# Recognition of a Blastochloris head-tail adaptor protein by a nanobody

The target was a head-tail adaptor protein from Blastochloris, or possibly one domain of it: MTAAADLSTRLVIEAPHEVPDGAGGVTRTFVDAGRLWAKLAPLAMDARVIADSSLGVLTHRATVRARAELSTAHRLRLGARRFRIRAVRDAGRFLELLLEEERG

The starting binder was a nanobody of 125 residues: EVQLLESGGGLVQPGGSLRLSCAASGRTLSDYVVGWFRQAPGKGREFVATIYWESGNAYYGDSVKGRFTISRDNSKNTAYLQMNSLRAEDTAVYYCAAVTIGKPGLYSEKSYDYWGQGTQVTVSS

This is the structural model for those sequences.
């Protein structure tokens, strides 16, 4: 069971943002939209094999307080480390986020 | 639900300054983007500025860059638009708008879910 005190990692929320390209179109980028506190944990190797589903290659799980606006359209960042949100699961007062850490 | 109320509009001479306020109620805005649009007579709503509430990242329309500054005060749950070097073409009704983070097209009025009723700004000699 996750308690609020276990949410000790501060992650940046990145939101998609369209920037006009000067030619009538847009370029889509991600921008710093705020912060959240999370319990960030790597997935065990056997859990990564189970996540060999339509969700891609999962590397981490994050637990955050429930919030309606957070979705798979967002990304999370810890310093230079970037995470795609592949699934958001309702867990009562919390959300469980299944994450794929981007390499490169 | 988020309710937005603009204030601070009025009559000002060219070259003058004015600060608009957008007071929000109903929710804290940490998960929101707040923006300003304006509508001159006979025209559609034009994007002016937007700010991600928590991060403070701000974006501006080309016609106002360098002259207008958007900001917010979390303790007052209020966004501001500081308008400097005002010109006749800035005459419009100014609307405050808000939406949760995650909408990518924040330069479009269609992306915003909550709107105030507007405050008139008139720039005239």
């Amino acid at each position: 069971m996750t308690a609020a005190a276990d949410l000790s990692t501060r992650l940046v929320i990145e939101a998609p943002h369209e920037v006009p390209d000067g030619a009538g179109g847009v370029t889509r980028t991600f921008v710093d939209a705020g912060r959240l506190w999370a319990k960030l944990a790597p997935l065990a190797m056997d859990a990564r094999v189970i996540a060999d589903s339509s969700l891609g290659v999962l590397t981490h799980r994050a637990t955050v307080r429930a919030r309606a606006e957070l979705s798979t359209a967002h990304r999370l960042r810890l310093g230079a480390r970037r995470f795609r949100i592949r699934a958001v699961r309702d867990a009562g007062r919390f959300l469980e986020l299944l994450l794929e850490e981007e390499r490169g | 639900e988020v309710q937005l109320l603009e204030s601070g509009g009025g009559l000002v001479q060219p070259g003058g300054s004015l600060r608009l306020s957008c007071a929000a109620s109903g929710r804290t805005l940490s998960d929101y983007v707040v923006g300003w649009f304006r509508q001159a007579p006979g025209k559609g709503r034009e994007f002016v500025a937007t700010i991600y509430w928590e991060s403070g990242n701000a974006y501006y329309g080309d016609s106002v860059k360098g002259r207008f500054t958007i900001s917010r005060d979390n303790s007052k749950n209020t966004a501001y638009l500081q308008m400097n070097s005002l010109r006749a073409e800035d005459t419009a009704v100014y609307y405050c708008a808000a939406v949760t983070i995650g909408k990518p097209g924040l330069y479009s009025e269609k992306s915003y879910d909550y709107w105030g009723q507007g405050t008139q700004v008139t720039v005239s000699s």

The site lay mostly on strands of the target, comprising I13, A15 to P20, R28, V31 to R35 and H74, with R67 and E69 in loops. Residues are numbered sequentially along each chain, not by an antibody scheme. All structures and binding effects described here were computed, and none was measured.

In the starting complex, the binder's CDR1 residue D31 formed a salt bridge with target R67. From CDR2, Y52 hydrogen-bonded to target H17 and Y59 rested against it, while E54, S55 and N57 hydrogen-bonded to the target backbone at D32 and R35. From CDR3, T100 and I101 met target E69, and P104 and Y107 lay along target P16 to P20. Each mutant was made from the current lead, initially this design, and compared with it. All substitutions were in the binder.

## 1. E54Y/G102V/Y107D

E54Y/G102V/Y107D was predicted to render the binder far less potent at binding the target. Binder E54 had lain against target G34 and R35, G102 had grazed A15, P16 and H74, and Y107 had covered E18 and P20. The mutant could not be placed reliably. An aspartate near target E18 might be repelled, but no substitution could be blamed individually.

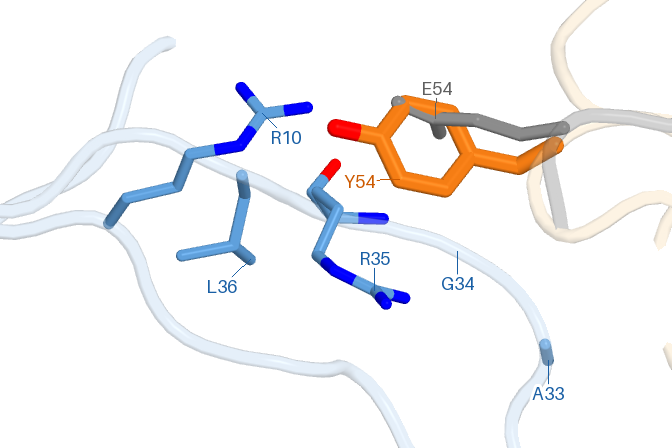
E54Y overlaid on the lead's pose near target G34 and R35, with the old side chain gray, the new one orange and target residues blue. Here and below, any dashes link polar atoms that lie close in one sampled model; a bond that most other predictions lack is treated as absent in the text.

## 2. I101L

For I101L, the computed consequence for complex formation was a large loss. Binder I101 had nestled against target I13, A33 and E69, its backbone hydrogen-bonded to H74. Leucine gave no dependable pose. Since the two side chains are isomers, the position of the branch probably mattered beyond hydrophobicity alone.

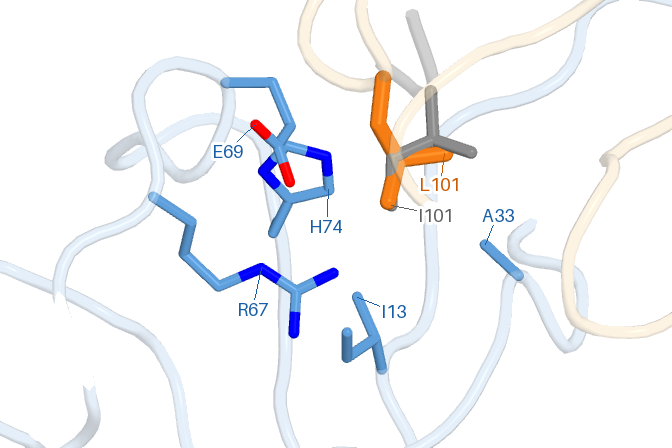
I101L with target I13, A33, E69 and H74.

## 3. E54D

Given E54D, the binder was expected to bind the target far better. Aspartate kept the contact with target G34 and the hydrogen bond to the R35 backbone, although it no longer leaned against R35. Being shorter and less flexible than glutamate, it may have made that bond at a lower cost in ordering. This mutant became the current lead.

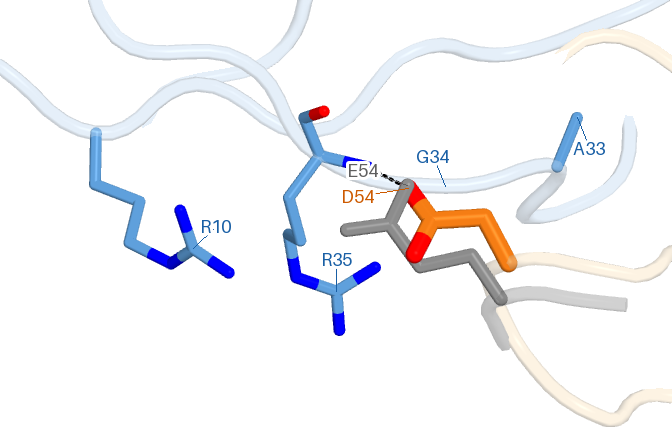
E54D with target A33, G34 and R35.

## 4. Y52F/Y59A/P104L

Y52F/Y59A/P104L rendered the binder much less potent in the prediction. The original residues had all touched target H17, with binder Y52 hydrogen-bonded to it and P104 also bonded to E18, backbone to backbone. The mutant settled elsewhere: F52 met target S54, V57 and R86, A59 brushed target L55, and L104 met target A87, R89 and L98. Disturbing several neighbours of H17 together may have dislodged the binder.

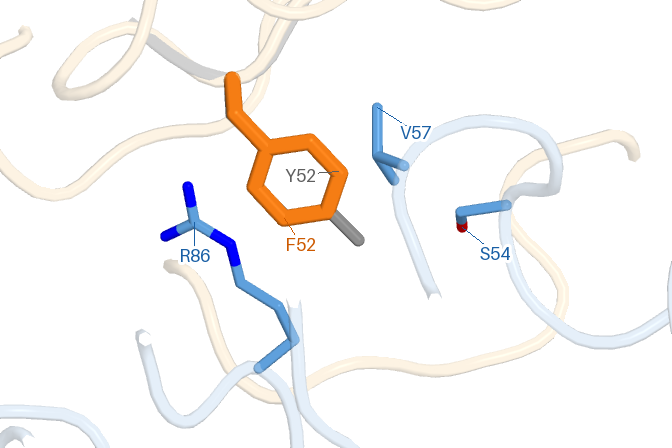
Y52F with target S54, V57 and R86, the old binder overlaid on the mutant's pose.

## 5. Y52D

The predicted consequence of Y52D was a large loss in complex formation, with no well-defined pose. Binder Y52 had set its ring against target V31 and A33 while hydrogen-bonding to H17. Aspartate was probably too short to reach the histidine and poorly suited to those nonpolar neighbours.

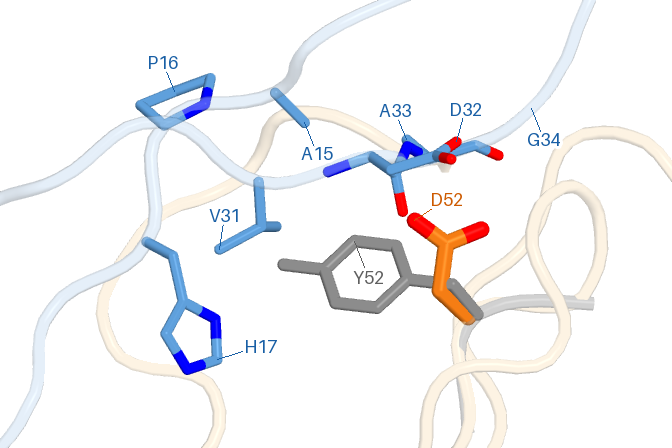
Y52D overlaid on the lead's pose near target H17, V31 and A33.

## 6. D31G/Y59S/P104Y

With D31G/Y59S/P104Y, the binder was expected to bind far worse. The substitutions removed the binder's salt bridge to target R67, an aromatic ring beside H17, and the proline fitted against P16, H17, E18 and R28. The resulting pose was uncertain, and the individual effects could not be separated.

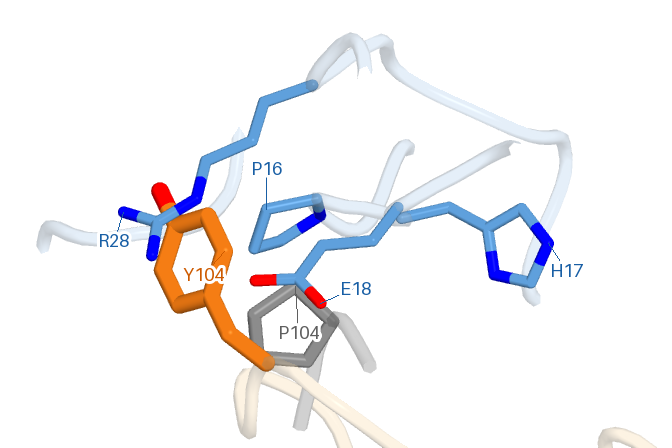
P104Y with target P16, H17, E18 and R28.

## 7. Y107K

Y107K was computed to make the binder far less potent. In the current lead, binder Y107 rested on target P20, a pairing in which an aromatic face typically covers the proline ring. Lysine, flexible and charged, offered no such face, which may explain why no trustworthy complex emerged despite the acidic target E18 nearby.

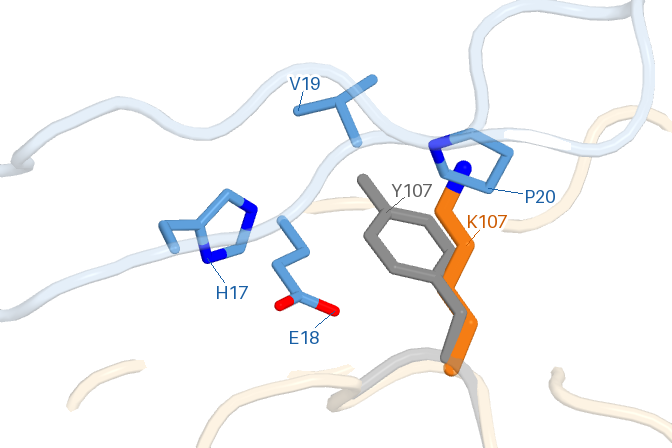
Y107K overlaid on the lead's pose near target E18, V19 and P20.

## 8. P104S

P104S carried a large predicted loss in complex formation. Serine still touched target E18, but the proline's contacts with P16, H17 and R28 disappeared, as did the backbone hydrogen bond to E18. The proline ring probably both supplied nonpolar surface and held the binder's CDR3 in shape to pair with the target strand.

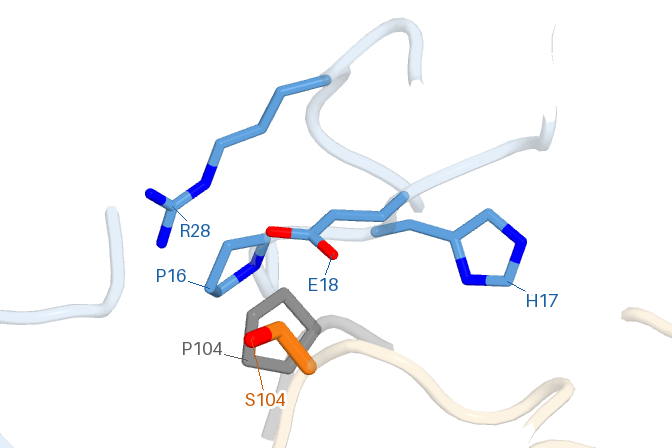
P104S with target P16, H17, E18 and R28.

## 9. Y107V

Given Y107V, the binder was predicted to bind worse. Whereas its tyrosine had reached target P20, valine made no persistent contact with the target. Taken with the lysine mutant, this suggested that the position needed the reach and flat surface of a ring, and that a small hydrophobic group was insufficient.

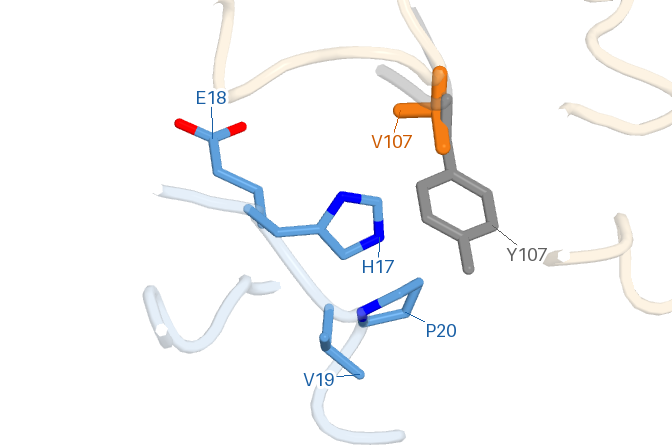
Y107V with target E18, V19 and P20.

## 10. D54I/S55K/I101M

D54I/S55K/I101M left the binder far less potent in the model, and without a credible pose. Binder D54 and S55 had hydrogen-bonded to the target backbone at R35 and D32, and I101 had lain against I13, A33 and H74. Losing small polar groups along the strand, or reshaping the hydrophobic contact, could each have contributed.

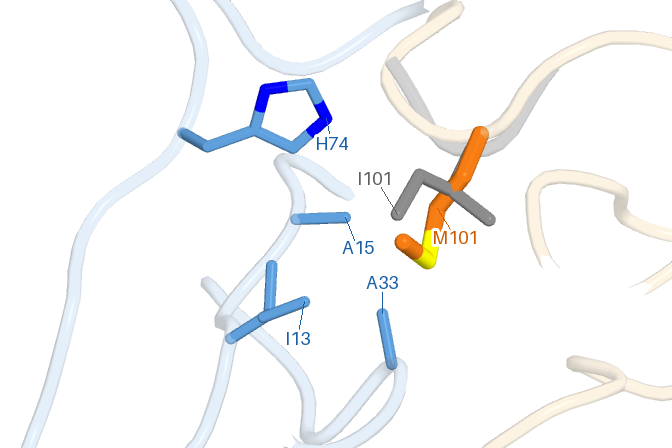
I101M overlaid on the lead's pose near target I13, A33 and H74.

## 11. D31T

For D31T, the predicted consequence for complex formation was a gain. The binder gave up its salt bridge with target R67, but T31 settled against target E69, and binder I101 regained contact with that residue. In the starting design, the aspartate had sat close to the like charge of E69, so a neutral side chain may have relieved a repulsion that offset the bridge. The mutant became the current lead, carrying E54D and D31T.

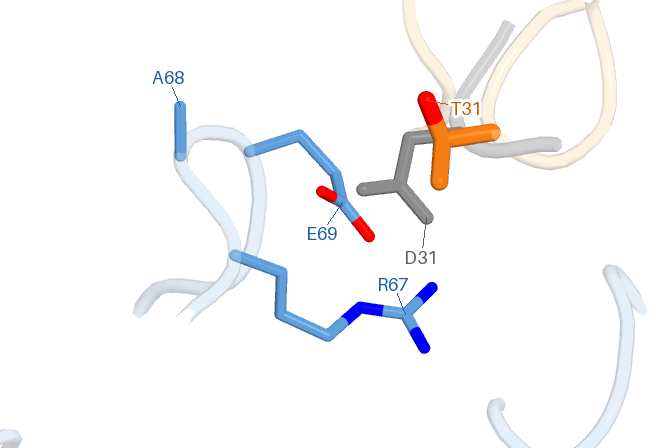
D31T with target R67, A68 and E69.

## 12. Y52F

If given Y52F alone, the binder was expected to bind far worse. Binder Y52 had contacted target H17, V31 and A33 and hydrogen-bonded to H17. Phenylalanine retained the ring and lacked only the hydroxyl, yet no reliable pose was found. This pointed to the hydrogen bond with H17 as an anchor of the interface.

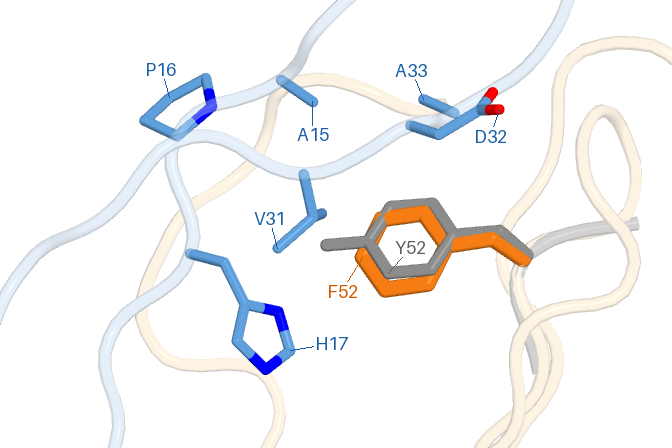
Y52F overlaid on the lead's pose near target H17, V31 and A33.

## 13. D54Q

D54Q was predicted to render the binder less potent. Glutamine kept the contact with target G34 and the hydrogen bond to the R35 backbone, and even lay against R35, as glutamate had. The contacts therefore did not explain the decline. Both longer side chains fared worse than aspartate, suggesting that shortness mattered, although lost charge may also have counted here.

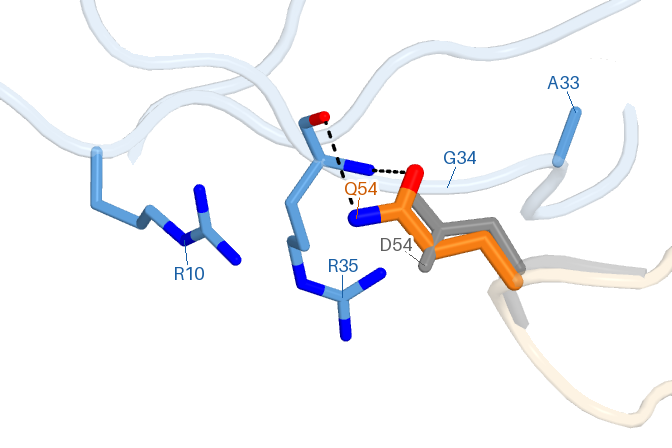
D54Q with target A33, G34 and R35.

## 14. T31I

T31I made essentially no difference to predicted complex formation. Binder I31 lay against target E69 just as threonine had, so the hydroxyl appeared dispensable and either neutral, branched side chain seemed to serve. The current lead retained T31.

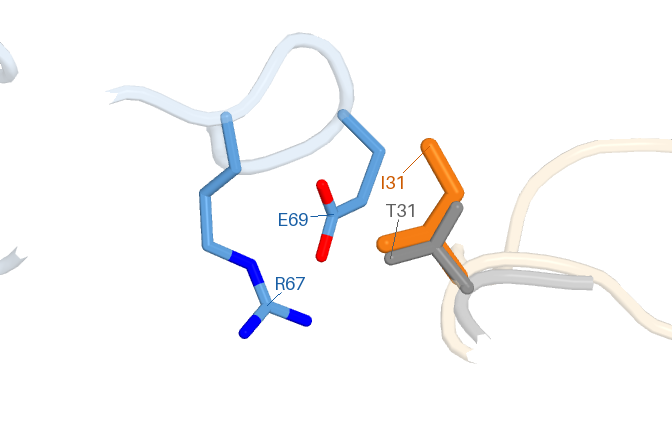
T31I with target R67 and E69.

## 15. Y52W/S55T/Y59F

Given Y52W/S55T/Y59F, the binder was expected to bind much worse, and its placement was uncertain. Tryptophan replaced the tyrosine that hydrogen-bonded to target H17, threonine added a methyl group where serine met target D32 and A33, and binder position 59 lost its hydroxyl beside H17. The sensitivity of position 52 made tryptophan a plausible cause, though it was not tested alone.

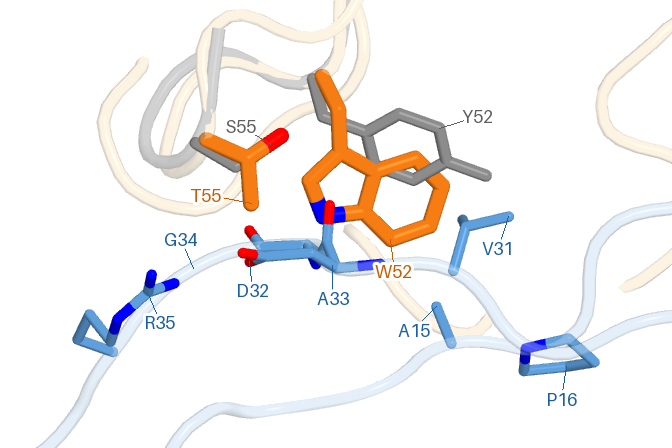
Y52W and S55T overlaid on the lead's pose near target V31, D32, A33 and G34.

## 16. Y52V

Y52V rendered the binder far less potent by prediction, with no convincing pose. Valine could neither hydrogen-bond to target H17 nor readily span H17, V31 and A33 as the tyrosine had. As with phenylalanine, nonpolar character alone appeared insufficient at this binder position.

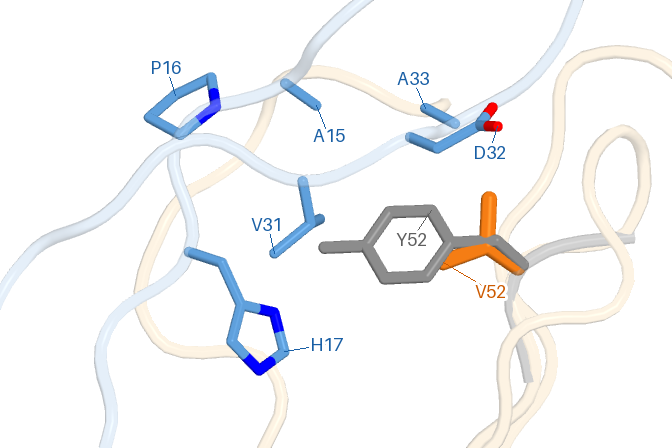
Y52V overlaid on the lead's pose near target H17, V31 and A33.

## 17. T31N/Y52F/P104R

For T31N/Y52F/P104R, the modelled consequence was a large loss in complex formation. The binder residues replaced had met target E69, H17 and the P16 to E18 stretch, respectively, and the mutant had no secure pose. Y52F alone had already produced such a result, so little could be learned about the asparagine or arginine.

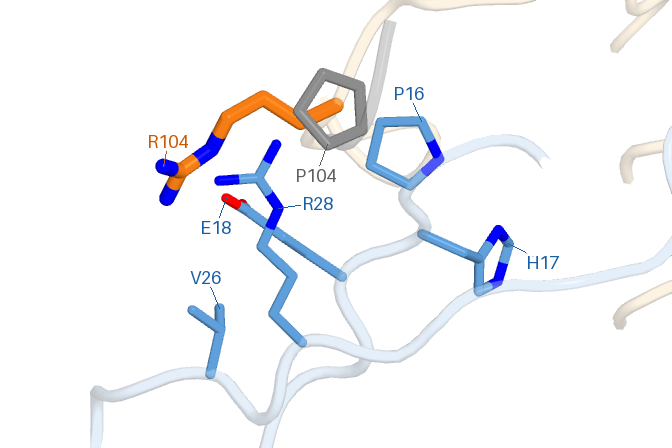
P104R overlaid on the lead's pose near target P16, E18 and R28.

## 18. Y59F/G102S/G105S

With Y59F/G102S/G105S, the binder was predicted to bind better. Binder F59 kept its contact with target H17 and also reached V31. S105 formed a hydrogen bond to target E18, which glycine had only grazed, while S102 remained peripheral, brushing E69 and H74. Binder Y52 no longer lay against H17, nor I101 against H74, but hydrogen bonds still joined both pairs. The added contacts plausibly outweighed these losses, although no substitution was isolated. All three were retained in the new lead.

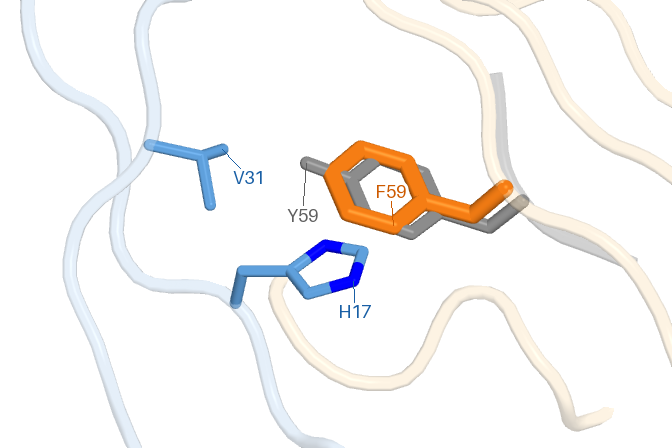
Y59F with target H17 and V31.

## What the target wants from a binder

The best design carried D31T/E54D/Y59F/G102S/G105S. It had a confidently modelled interface and was predicted to bind far better than the starting nanobody.

Its sequence was: EVQLLESGGGLVQPGGSLRLSCAASGRTLSTYVVGWFRQAPGKGREFVATIYWDSGNAFYGDSVKGRFTISRDNSKNTAYLQMNSLRAEDTAVYYCAAVTISKPSLYSEKSYDYWGQGTQVTVSS

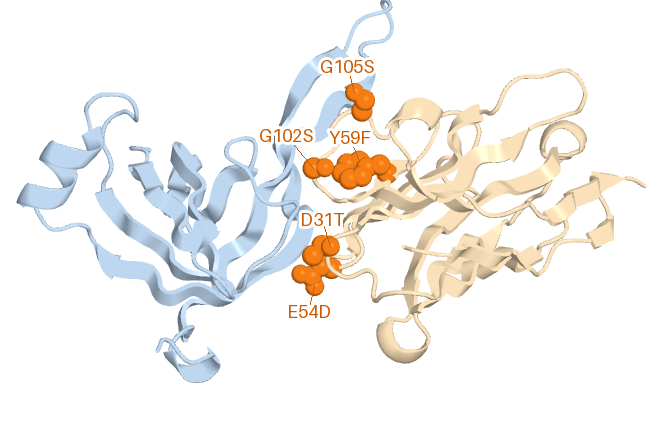
The whole final complex, with the target pale blue, the binder pale orange and side chains that differ from the start as orange spheres.

The predictions favored an interface carried by binder Y52, I101, P104 and Y107, each of which suffered when substituted alone. Position 52 called for tyrosine, combining a ring against target V31 and A33 with a hydroxyl for H17. Position 101 preferred isoleucine beside target A33 and E69, position 104 proline along the strand at E18, and position 107 a tyrosine ring over P20.

Around these, the models favored a short aspartate at binder position 54, bonding to the target backbone at R35, and a neutral threonine or isoleucine at 31 beside target E69. Phenylalanine at 59 and serines at 102 and 105 were supported only as a set. Binder S55 and N57 kept their hydrogen bonds to the target D32 backbone, but neither was tested alone.

The predictions argued against longer side chains at binder position 54, aspartate at 31 despite its salt bridge, and lysine or valine at 107. They also disfavored seemingly conservative changes at the anchors, since even Y52F and I101L cost the binder a well-defined pose.